# A Minibinder Against a Cyanobacterial BrnT Toxin

A tryptophan sits on a β-strand of the BrnT family toxin from Cyanophyceae, offering its broad indole ring to a partner. Around it lie nonpolar strand residues, charged loops and a helical stretch bearing a tyrosine and a phenylalanine.

Target sequence: MGIKFNGFDWNQGNEQKCQKHGLIKSEIEAFFLGKLWVAPDVKHSDLEDRYLAVGRSSNGRPMFVAFTLRNYQGEILIRPISARYMHEREVTKYEEAFTKNED

Starting binder sequence: QEFEMELFFFILLLLEEAEKDVEKFSPKNKEKFANFLVESYAFAKKFLEENKDKLSEKQKKMVEEALEKIKEFMKKHLPEFYEKYLQ

Co-folded model of the target and the binder:
């Protein structure tokens, strides 16, 4: 489940939002170059189609990135909207599922 | 295959979150979510079939749970799409 794109659409607004939780632009860009799972972000897709990408950071941690696609003169750009690592309660829930079943 | 197991876990999380709000989705957003779930169901079935000899019983159960929860969600909340695509 990859995404075909030609680059990224960054400006001051989304840079601030995306780096709010400790991720920097280069980590977010590297995330989109790896294996991804992409879902529609239906809570926020009324005016513009938005997506939720799930994958791993370069250090192997699971990440979520909300994004949209922009078309500028035939160039398809990823516009990240927000980015975060998986929350601890999500990690704990994930680990409990695997730990319970390893026995 | 560990990445794919994380995807199935995230599908379960997305369903849990969507359960809270799905009745408020616009008709267009219900259709988008249903299409996503149909594609996810097909992917999970193919993944299970292609990897059955490589998966632990725990991993098989997680993929099977994802399949079951997708169907249950669509049957309960998106019945017109369940009938069309997954029945």
């Amino acid at each position: 489940m990859g995404i075909k794109f030609n680059g990224f659409d960054w400006n001051q607004g989304n840079e601030q939002k995306c780096q709010k939780h400790g991720l920097i632009k280069s980590e977010i860009e590297a995330f989109f170059l790896g294996k991804l799972w992409v879902a529609p972000d239906v809570k926020h897709s009324d005016l513009e189609d938005r997506y939720l990408a799930v994958g791993r950071s370069s250090n192997g941690r699971p990440m979520f990135v909300a994004f949209t696609l922009r078309n500028y003169q035939g160039e398809i750009l990823i516009r990240p909207i927000s980015a975060r690592y998986m929350h601890e309660r999500e990690v704990t829930k994930y680990e409990e599922a695997f730990t319970k079943n390893e026995d | 295959q560990e990445f794919e197991m994380e995807l199935f876990f995230f599908i379960l999380l997305l369903l849990e979150e969507a359960e809270k709000d799905v009745e408020k989705f616009s008709p267009k957003n219900k259709e988008k979510f249903a299409n996503f779930l149909v594609e996810s169901y097909a992917f999970a079935k193919k993944f299970l079939e292609e990897n059955k000899d490589k998966l632990s019983e725990k991993q098989k159960k997680m993929v099977e749970e994802a399949l079951e929860k997708i169907k249950e969600f669509m049957k309960k909340h998106l019945p017109e799409f369940y009938e069309k695509y997954l029945q």

The 87-residue binder meets this tryptophan, target Trp37, with its first two helices. All structures and binding effects here are model predictions, and experiments might show otherwise. Edits always refer to the binder, and each variant is made from and compared with the current lead, initially the starting design.

## p.Leu14Ile + p.Lys58Ile

Binder Leu14 rests against target Trp37, while Lys58 in helix 3 has no lasting partner. Predicted binding is unchanged, and the lead stays. Ile14 only grazes target Ala39, and Ile58 reaches target Lys100, an exchange of contacts with no evident net benefit.

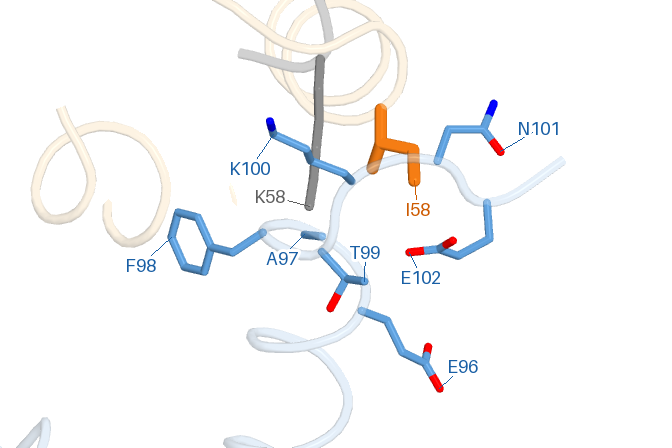
p.Lys58Ile near target Phe98 and Lys100, with the old side chain gray, the new one orange and target residues blue. These views use one predicted model apiece and draw its polar contacts as dashes; the description keeps to bonds found in a majority of the models.

## p.Lys32Gln + p.Lys58Arg

Binder Lys32 in helix 2 forms a salt bridge with target Asp49; Lys58 is unengaged. The pair leaves predicted binding unchanged and is set aside. Gln32 hydrogen-bonds to Asp49, while Arg58 meets target Phe98 and pairs with Glu102. One ion pair may simply replace another.

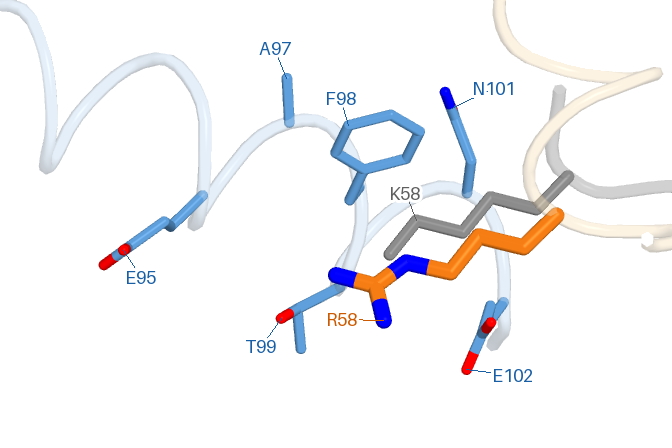
p.Lys58Arg near target Phe98 and Glu102.

## p.Leu14Met + p.Phe36Ile

Both binder residues touch target Trp37, and Phe36 also covers Ala39 and Pro40. Predicted binding is reduced, so the lead stands. The variant cannot be placed reliably on the target, and either edit could be responsible.

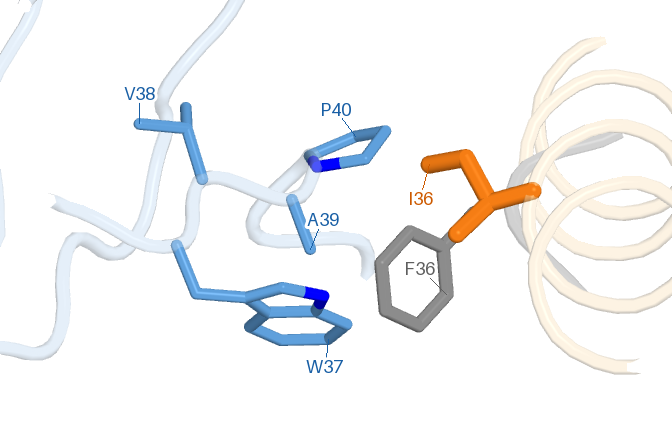
p.Phe36Ile beside target Trp37, Ala39 and Pro40.

## p.Lys32Asn

This edit shortens and neutralizes the binder's partner for target Asp49. With predicted binding unchanged, it is not kept. Asn32 lies against target Pro40 instead, suggesting that the salt bridge is dispensable.

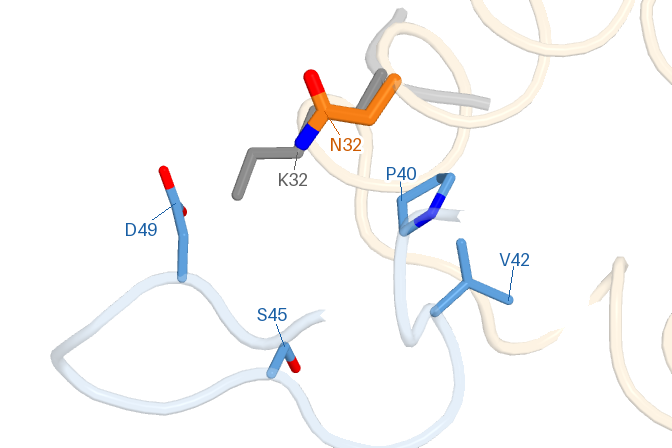
p.Lys32Asn near target Pro40 and Asp49.

## p.Phe25Trp + p.Lys58Asn

Phe25, in a binder loop, leans on target Val42; Lys58 has no regular contact. Predicted binding is improved, and this variant becomes the current lead. Trp25 keeps the Val42 contact, Asn58 remains free, and binder Phe10 gains target Ala39. The larger ring may cover the valine better, but neither edit is tested alone.

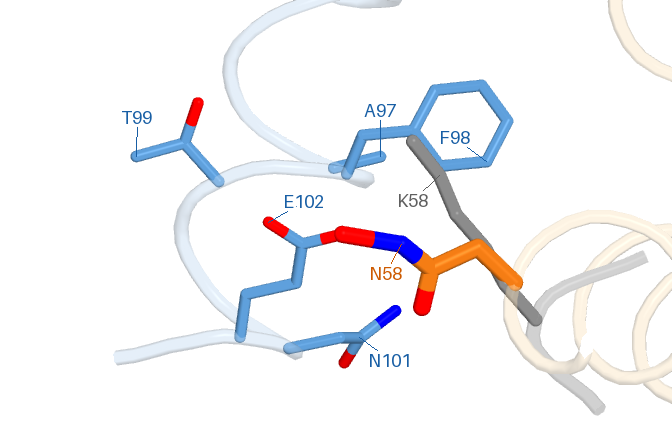
p.Lys58Asn near target Ala97 and Phe98.

## p.Leu14Glu + p.Asn29Val

Binder Leu14 now only brushes target Ala39 and Leu52. Asn29 touches target Val42 and hydrogen-bonds to its backbone and to Asp46. The edits reduce predicted binding and are dropped. Val29, lacking an amide, loses these contacts, while Glu14 brings a charge near target Pro40, Val42 and Leu52. Either could be costly.

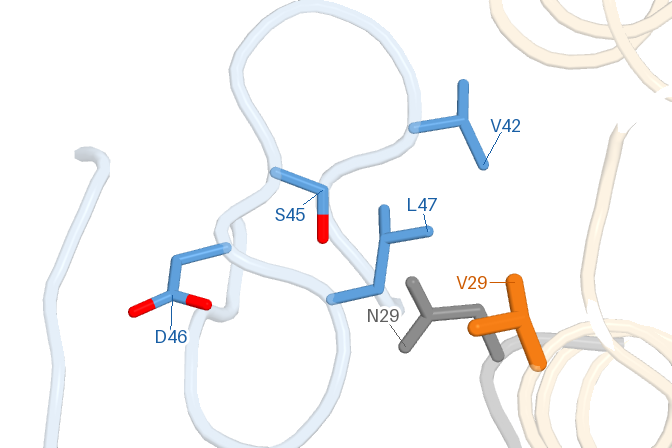
p.Asn29Val near target Val42 and Asp46.

## p.Phe36Ile

The ring of binder Phe36 lies over target Ala39 and Pro40. Predicted binding is greatly reduced, and the lead is retained. Again no dependable placement emerges, now from this edit alone. A β-branched side chain probably cannot reproduce the flat face that a ring offers proline.

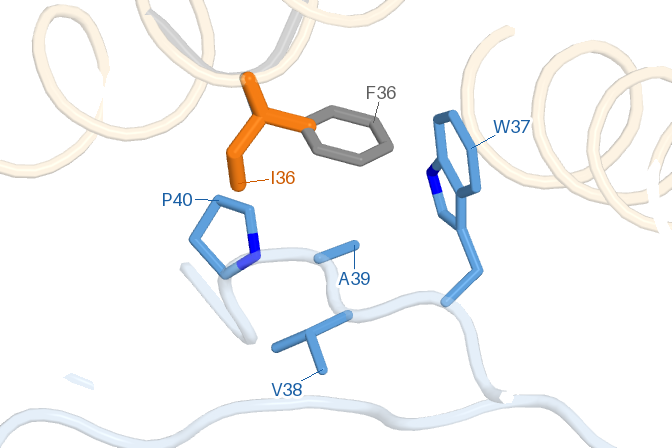
p.Phe36Ile, overlaid on the earlier design's pose, beside target Ala39 and Pro40.

## p.Leu13Val + p.Phe43Tyr

Binder Leu13 touches target Glu90, and Phe43 meets target Trp37. Here predicted binding is reduced, and neither edit survives. Tyr43 retains its partner, but the shorter Val13 loses contact, and binder Asn29 gives up its hydrogen bond to target Val42. Lost reach is plausible, though the added hydroxyl may also matter.

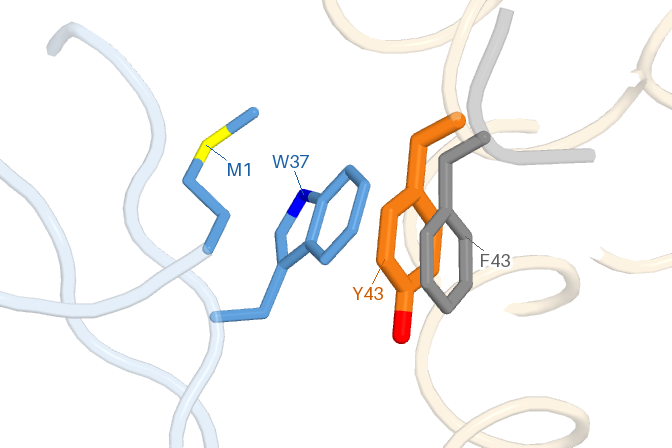
p.Phe43Tyr beside target Met1 and Trp37.

## p.Glu6Leu

Glu6 in binder helix 1 forms a salt bridge with target Arg56. The edit greatly improves predicted binding and gives a new lead. Leu6 nestles against target Val54, Gly55 and Tyr94. Covering this largely nonpolar patch seems worth more than an ion pair, whose charges must shed water to meet.

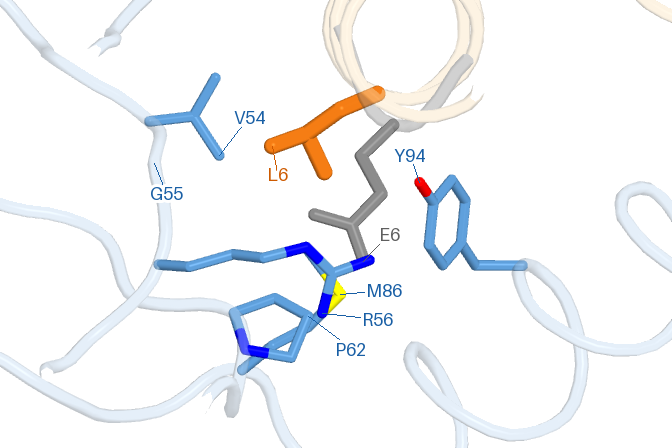
p.Glu6Leu among target Val54, Gly55, Arg56 and Tyr94.

## p.Met5Ala + p.Lys32Arg

Binder Met5 touches target Phe98, while Lys32 contacts target Pro40 and pairs with Asp49. Predicted binding is reduced; the lead holds. Ala5 still meets Phe98, and Arg32 adds hydrogen bonds to target Ser45 and the Arg50 backbone. However, the binder shifts, and its Phe3 loses a backbone hydrogen bond to target Trp37. The new bonds may come at the expense of helix 1's fit.

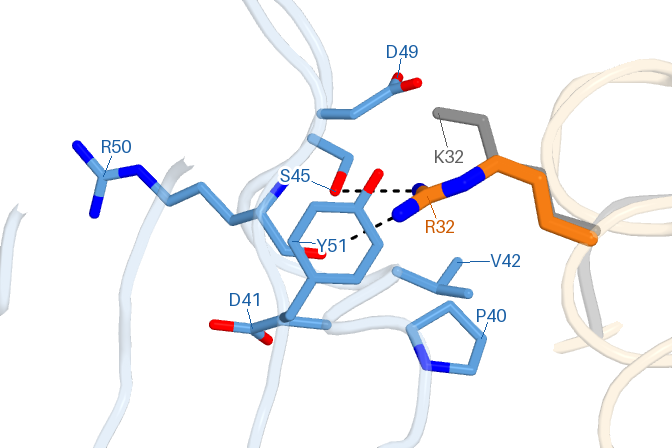
p.Lys32Arg near target Pro40, Ser45, Asp49 and Arg50.

## p.Phe3His + p.Phe9Leu

Binder Phe3 lies along target Lys35, Leu36 and Trp37; Phe9 touches target Met86, Glu90, Lys93 and Tyr94. Together the edits improve predicted binding, and both enter the lead. His3 preserves the earlier contacts and adds a hydrogen bond to Trp37. Leu9 settles among target Met86, Tyr94 and Phe98. Both the polar ring and the more uniformly nonpolar seat could contribute.

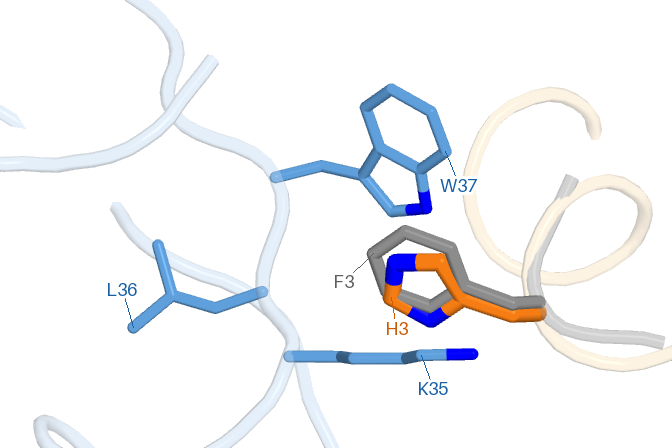
p.Phe3His beside target Lys35, Leu36 and Trp37.

## p.Leu12Ile + p.Phe36His

Binder Leu12 touches target Tyr94, and Phe36 covers target Ala39 and Pro40. Predicted binding is unchanged, as is the lead. Both replacements keep these partners, suggesting that even a small, polar ring can serve at position 36.

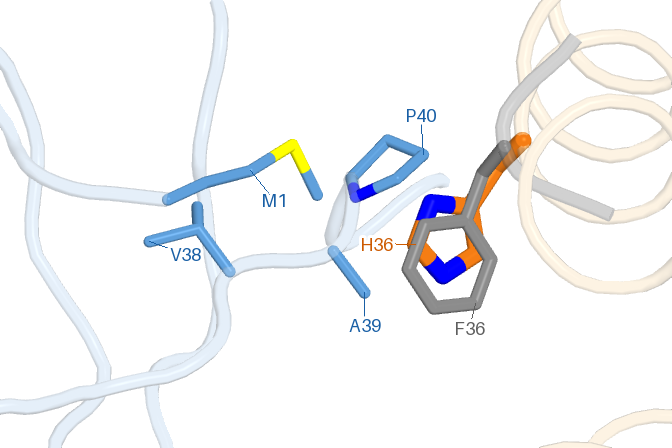
p.Phe36His beside target Ala39 and Pro40.

## p.Leu6Glu + p.Asn58Lys

Binder Leu6 contacts target Val54, Gly55 and Pro62, while Asn58 touches target Glu96. Restoring the starting residues greatly reduces predicted binding, and the variant is discarded. Glu6 regains target Arg56 but abandons the nonpolar patch; Lys58 meets target Phe98. Given the earlier single edit, position 6 is the likelier cause.

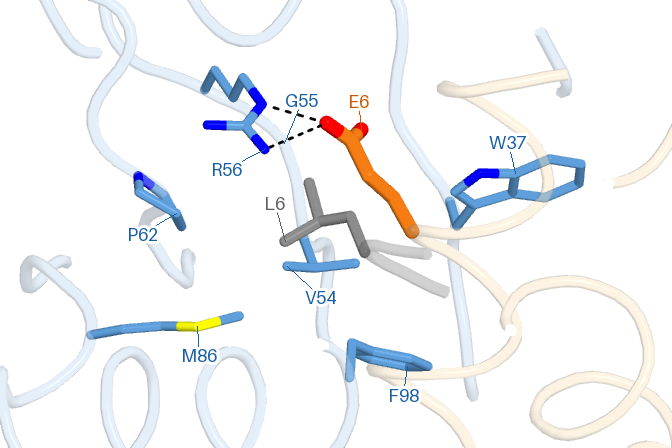
p.Leu6Glu near target Val54, Gly55, Arg56 and Pro62.

## p.Phe36Tyr + p.Glu39Tyr

Binder Phe36 sits over target Ala39 and Pro40, and Glu39 skims target Met1. Predicted binding comes out unchanged, so the lead remains. Tyr36 makes the same ring contacts, and Tyr39 stays marginal, apparently too peripheral to matter.

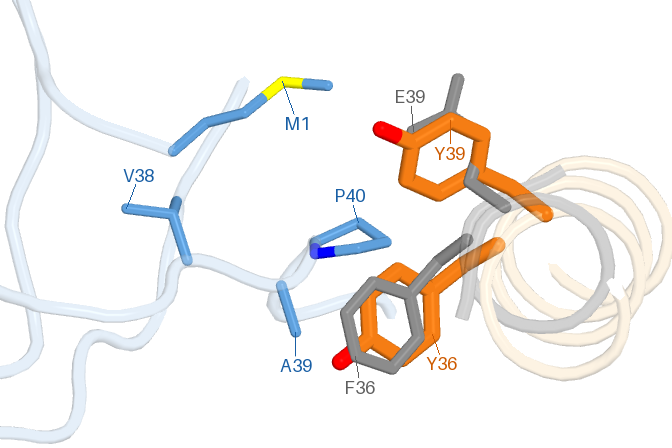
p.Phe36Tyr + p.Glu39Tyr near target Met1, Ala39 and Pro40.

## p.Glu17Arg

Binder Glu17 engages target Lys43 through a salt bridge and a backbone hydrogen bond. Reversing the charge leaves predicted binding unchanged and is not adopted. Arg17 pairs with target Asp41 instead, so this loop seems to offer a partner for either sign.

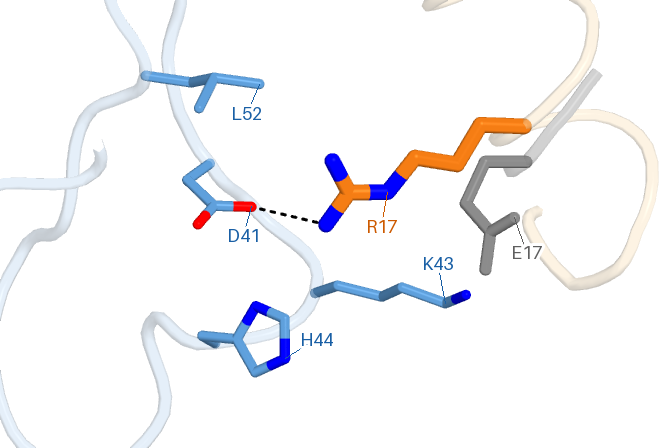
p.Glu17Arg near target Asp41 and Lys43.

## p.Leu7Gly + p.Phe36Trp

Binder Leu7 lies against target Trp37, and Phe36 against target Ala39 and Pro40. The result is unchanged predicted binding and no new lead. Gly7 hardly reaches Trp37, whereas Trp36 keeps the ring contacts and hydrogen-bonds to the backbone of target Val38. A loss and a gain may cancel.

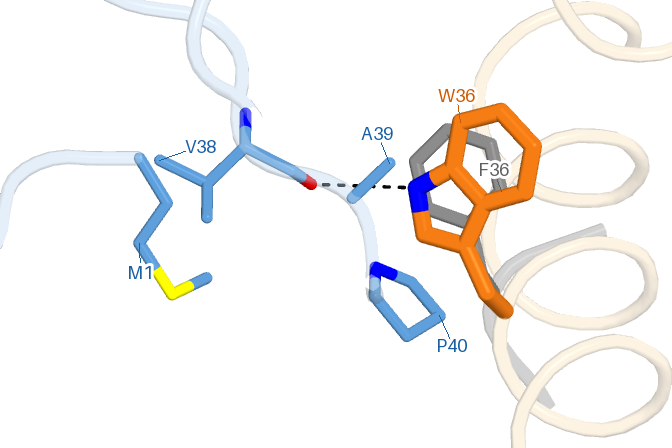
p.Phe36Trp beside target Val38, Ala39 and Pro40.

## p.Glu2Asp

Binder Glu2 makes only glancing contact with target Arg56 and Phe98. Predicted binding is unchanged, and the edit is left behind. Asp2 touches Phe98, but this end of the helix appears indifferent to the acid's length.

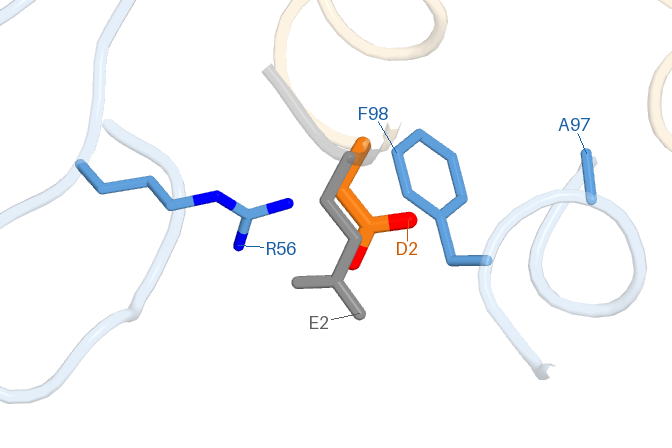
p.Glu2Asp near target Arg56 and Phe98.

## p.Glu16Lys

Binder Glu16 pairs with target Lys93 and hydrogen-bonds to Tyr94. The reversal leaves predicted binding unchanged, and the lead continues. Lys16 finds no stable partner, but binder Glu65 now hydrogen-bonds to target Tyr94, perhaps compensating.

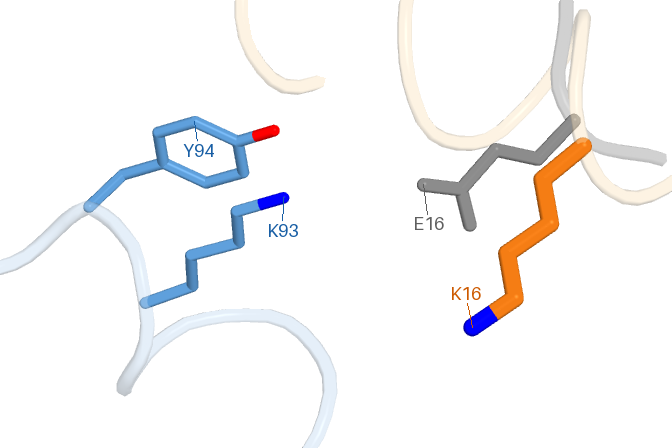
p.Glu16Lys near target Lys93 and Tyr94.

## p.Leu9Phe + p.Leu13Ile

Binder Leu9 sits among target Met86, Tyr94 and Phe98, and Leu13 touches target Glu90. Predicted binding is reduced, and the edits are not carried forward. Phe9 trades Phe98 for Glu90, while Ile13 only brushes target Phe64. The result fits a preference for leucine at either position without separating the two.

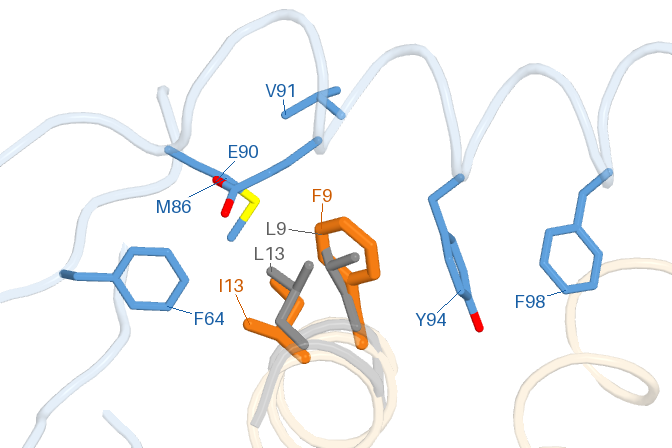
p.Leu9Phe + p.Leu13Ile near target Phe64, Met86, Glu90, Tyr94 and Phe98.

## The resulting design

The best design overall carries p.Phe3His + p.Glu6Leu + p.Phe9Leu + p.Phe25Trp + p.Lys58Asn. Its predicted binding is greatly improved over the start, and its interface is modelled with confidence.

Final binder sequence: QEHEMLLFLFILLLLEEAEKDVEKWSPKNKEKFANFLVESYAFAKKFLEENKDKLSENQKKMVEEALEKIKEFMKKHLPEFYEKYLQ

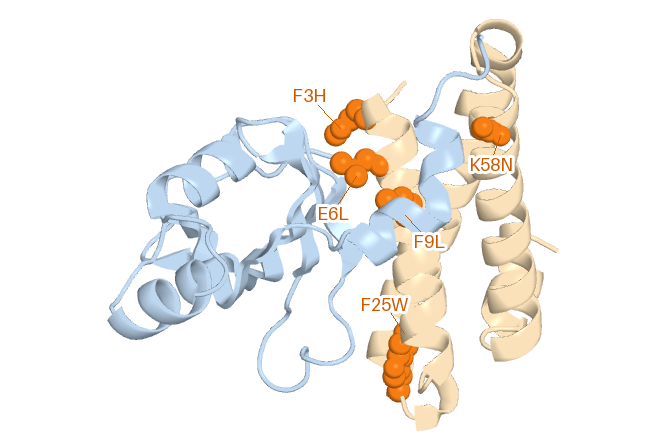
The final complex, with the target pale blue, the binder pale orange and side chains that differ from the start as orange spheres.

## What this target wants from a binder

The predictions favor nonpolar coverage by helix 1. The clearest case is leucine rather than glutamate at binder position 6, against target Val54, Gly55 and Pro62. Beside it, binder Phe10, never varied, spans target Trp37, Ala39, Leu52, Val54 and Phe64. Position 36 in helix 2 calls for a flat ring over target Ala39 and Pro40: phenylalanine, histidine, tyrosine and tryptophan all appear acceptable, whereas isoleucine should be avoided.

With less certainty, because the edits come in pairs, the predictions favor binder His3 beside target Trp37, leucines at positions 9 and 13, Trp25 on target Val42, and Asn29 bonded to that valine's backbone. They caution against β-branched residues at 13 and 29, an acid at 14, and combining Ala5 with Arg32.

The salt bridges from binder positions 16, 17 and 32 can each be removed or exchanged with little predicted effect. On this surface, the models favor well-fitted nonpolar side chains and rings over additional charge pairs.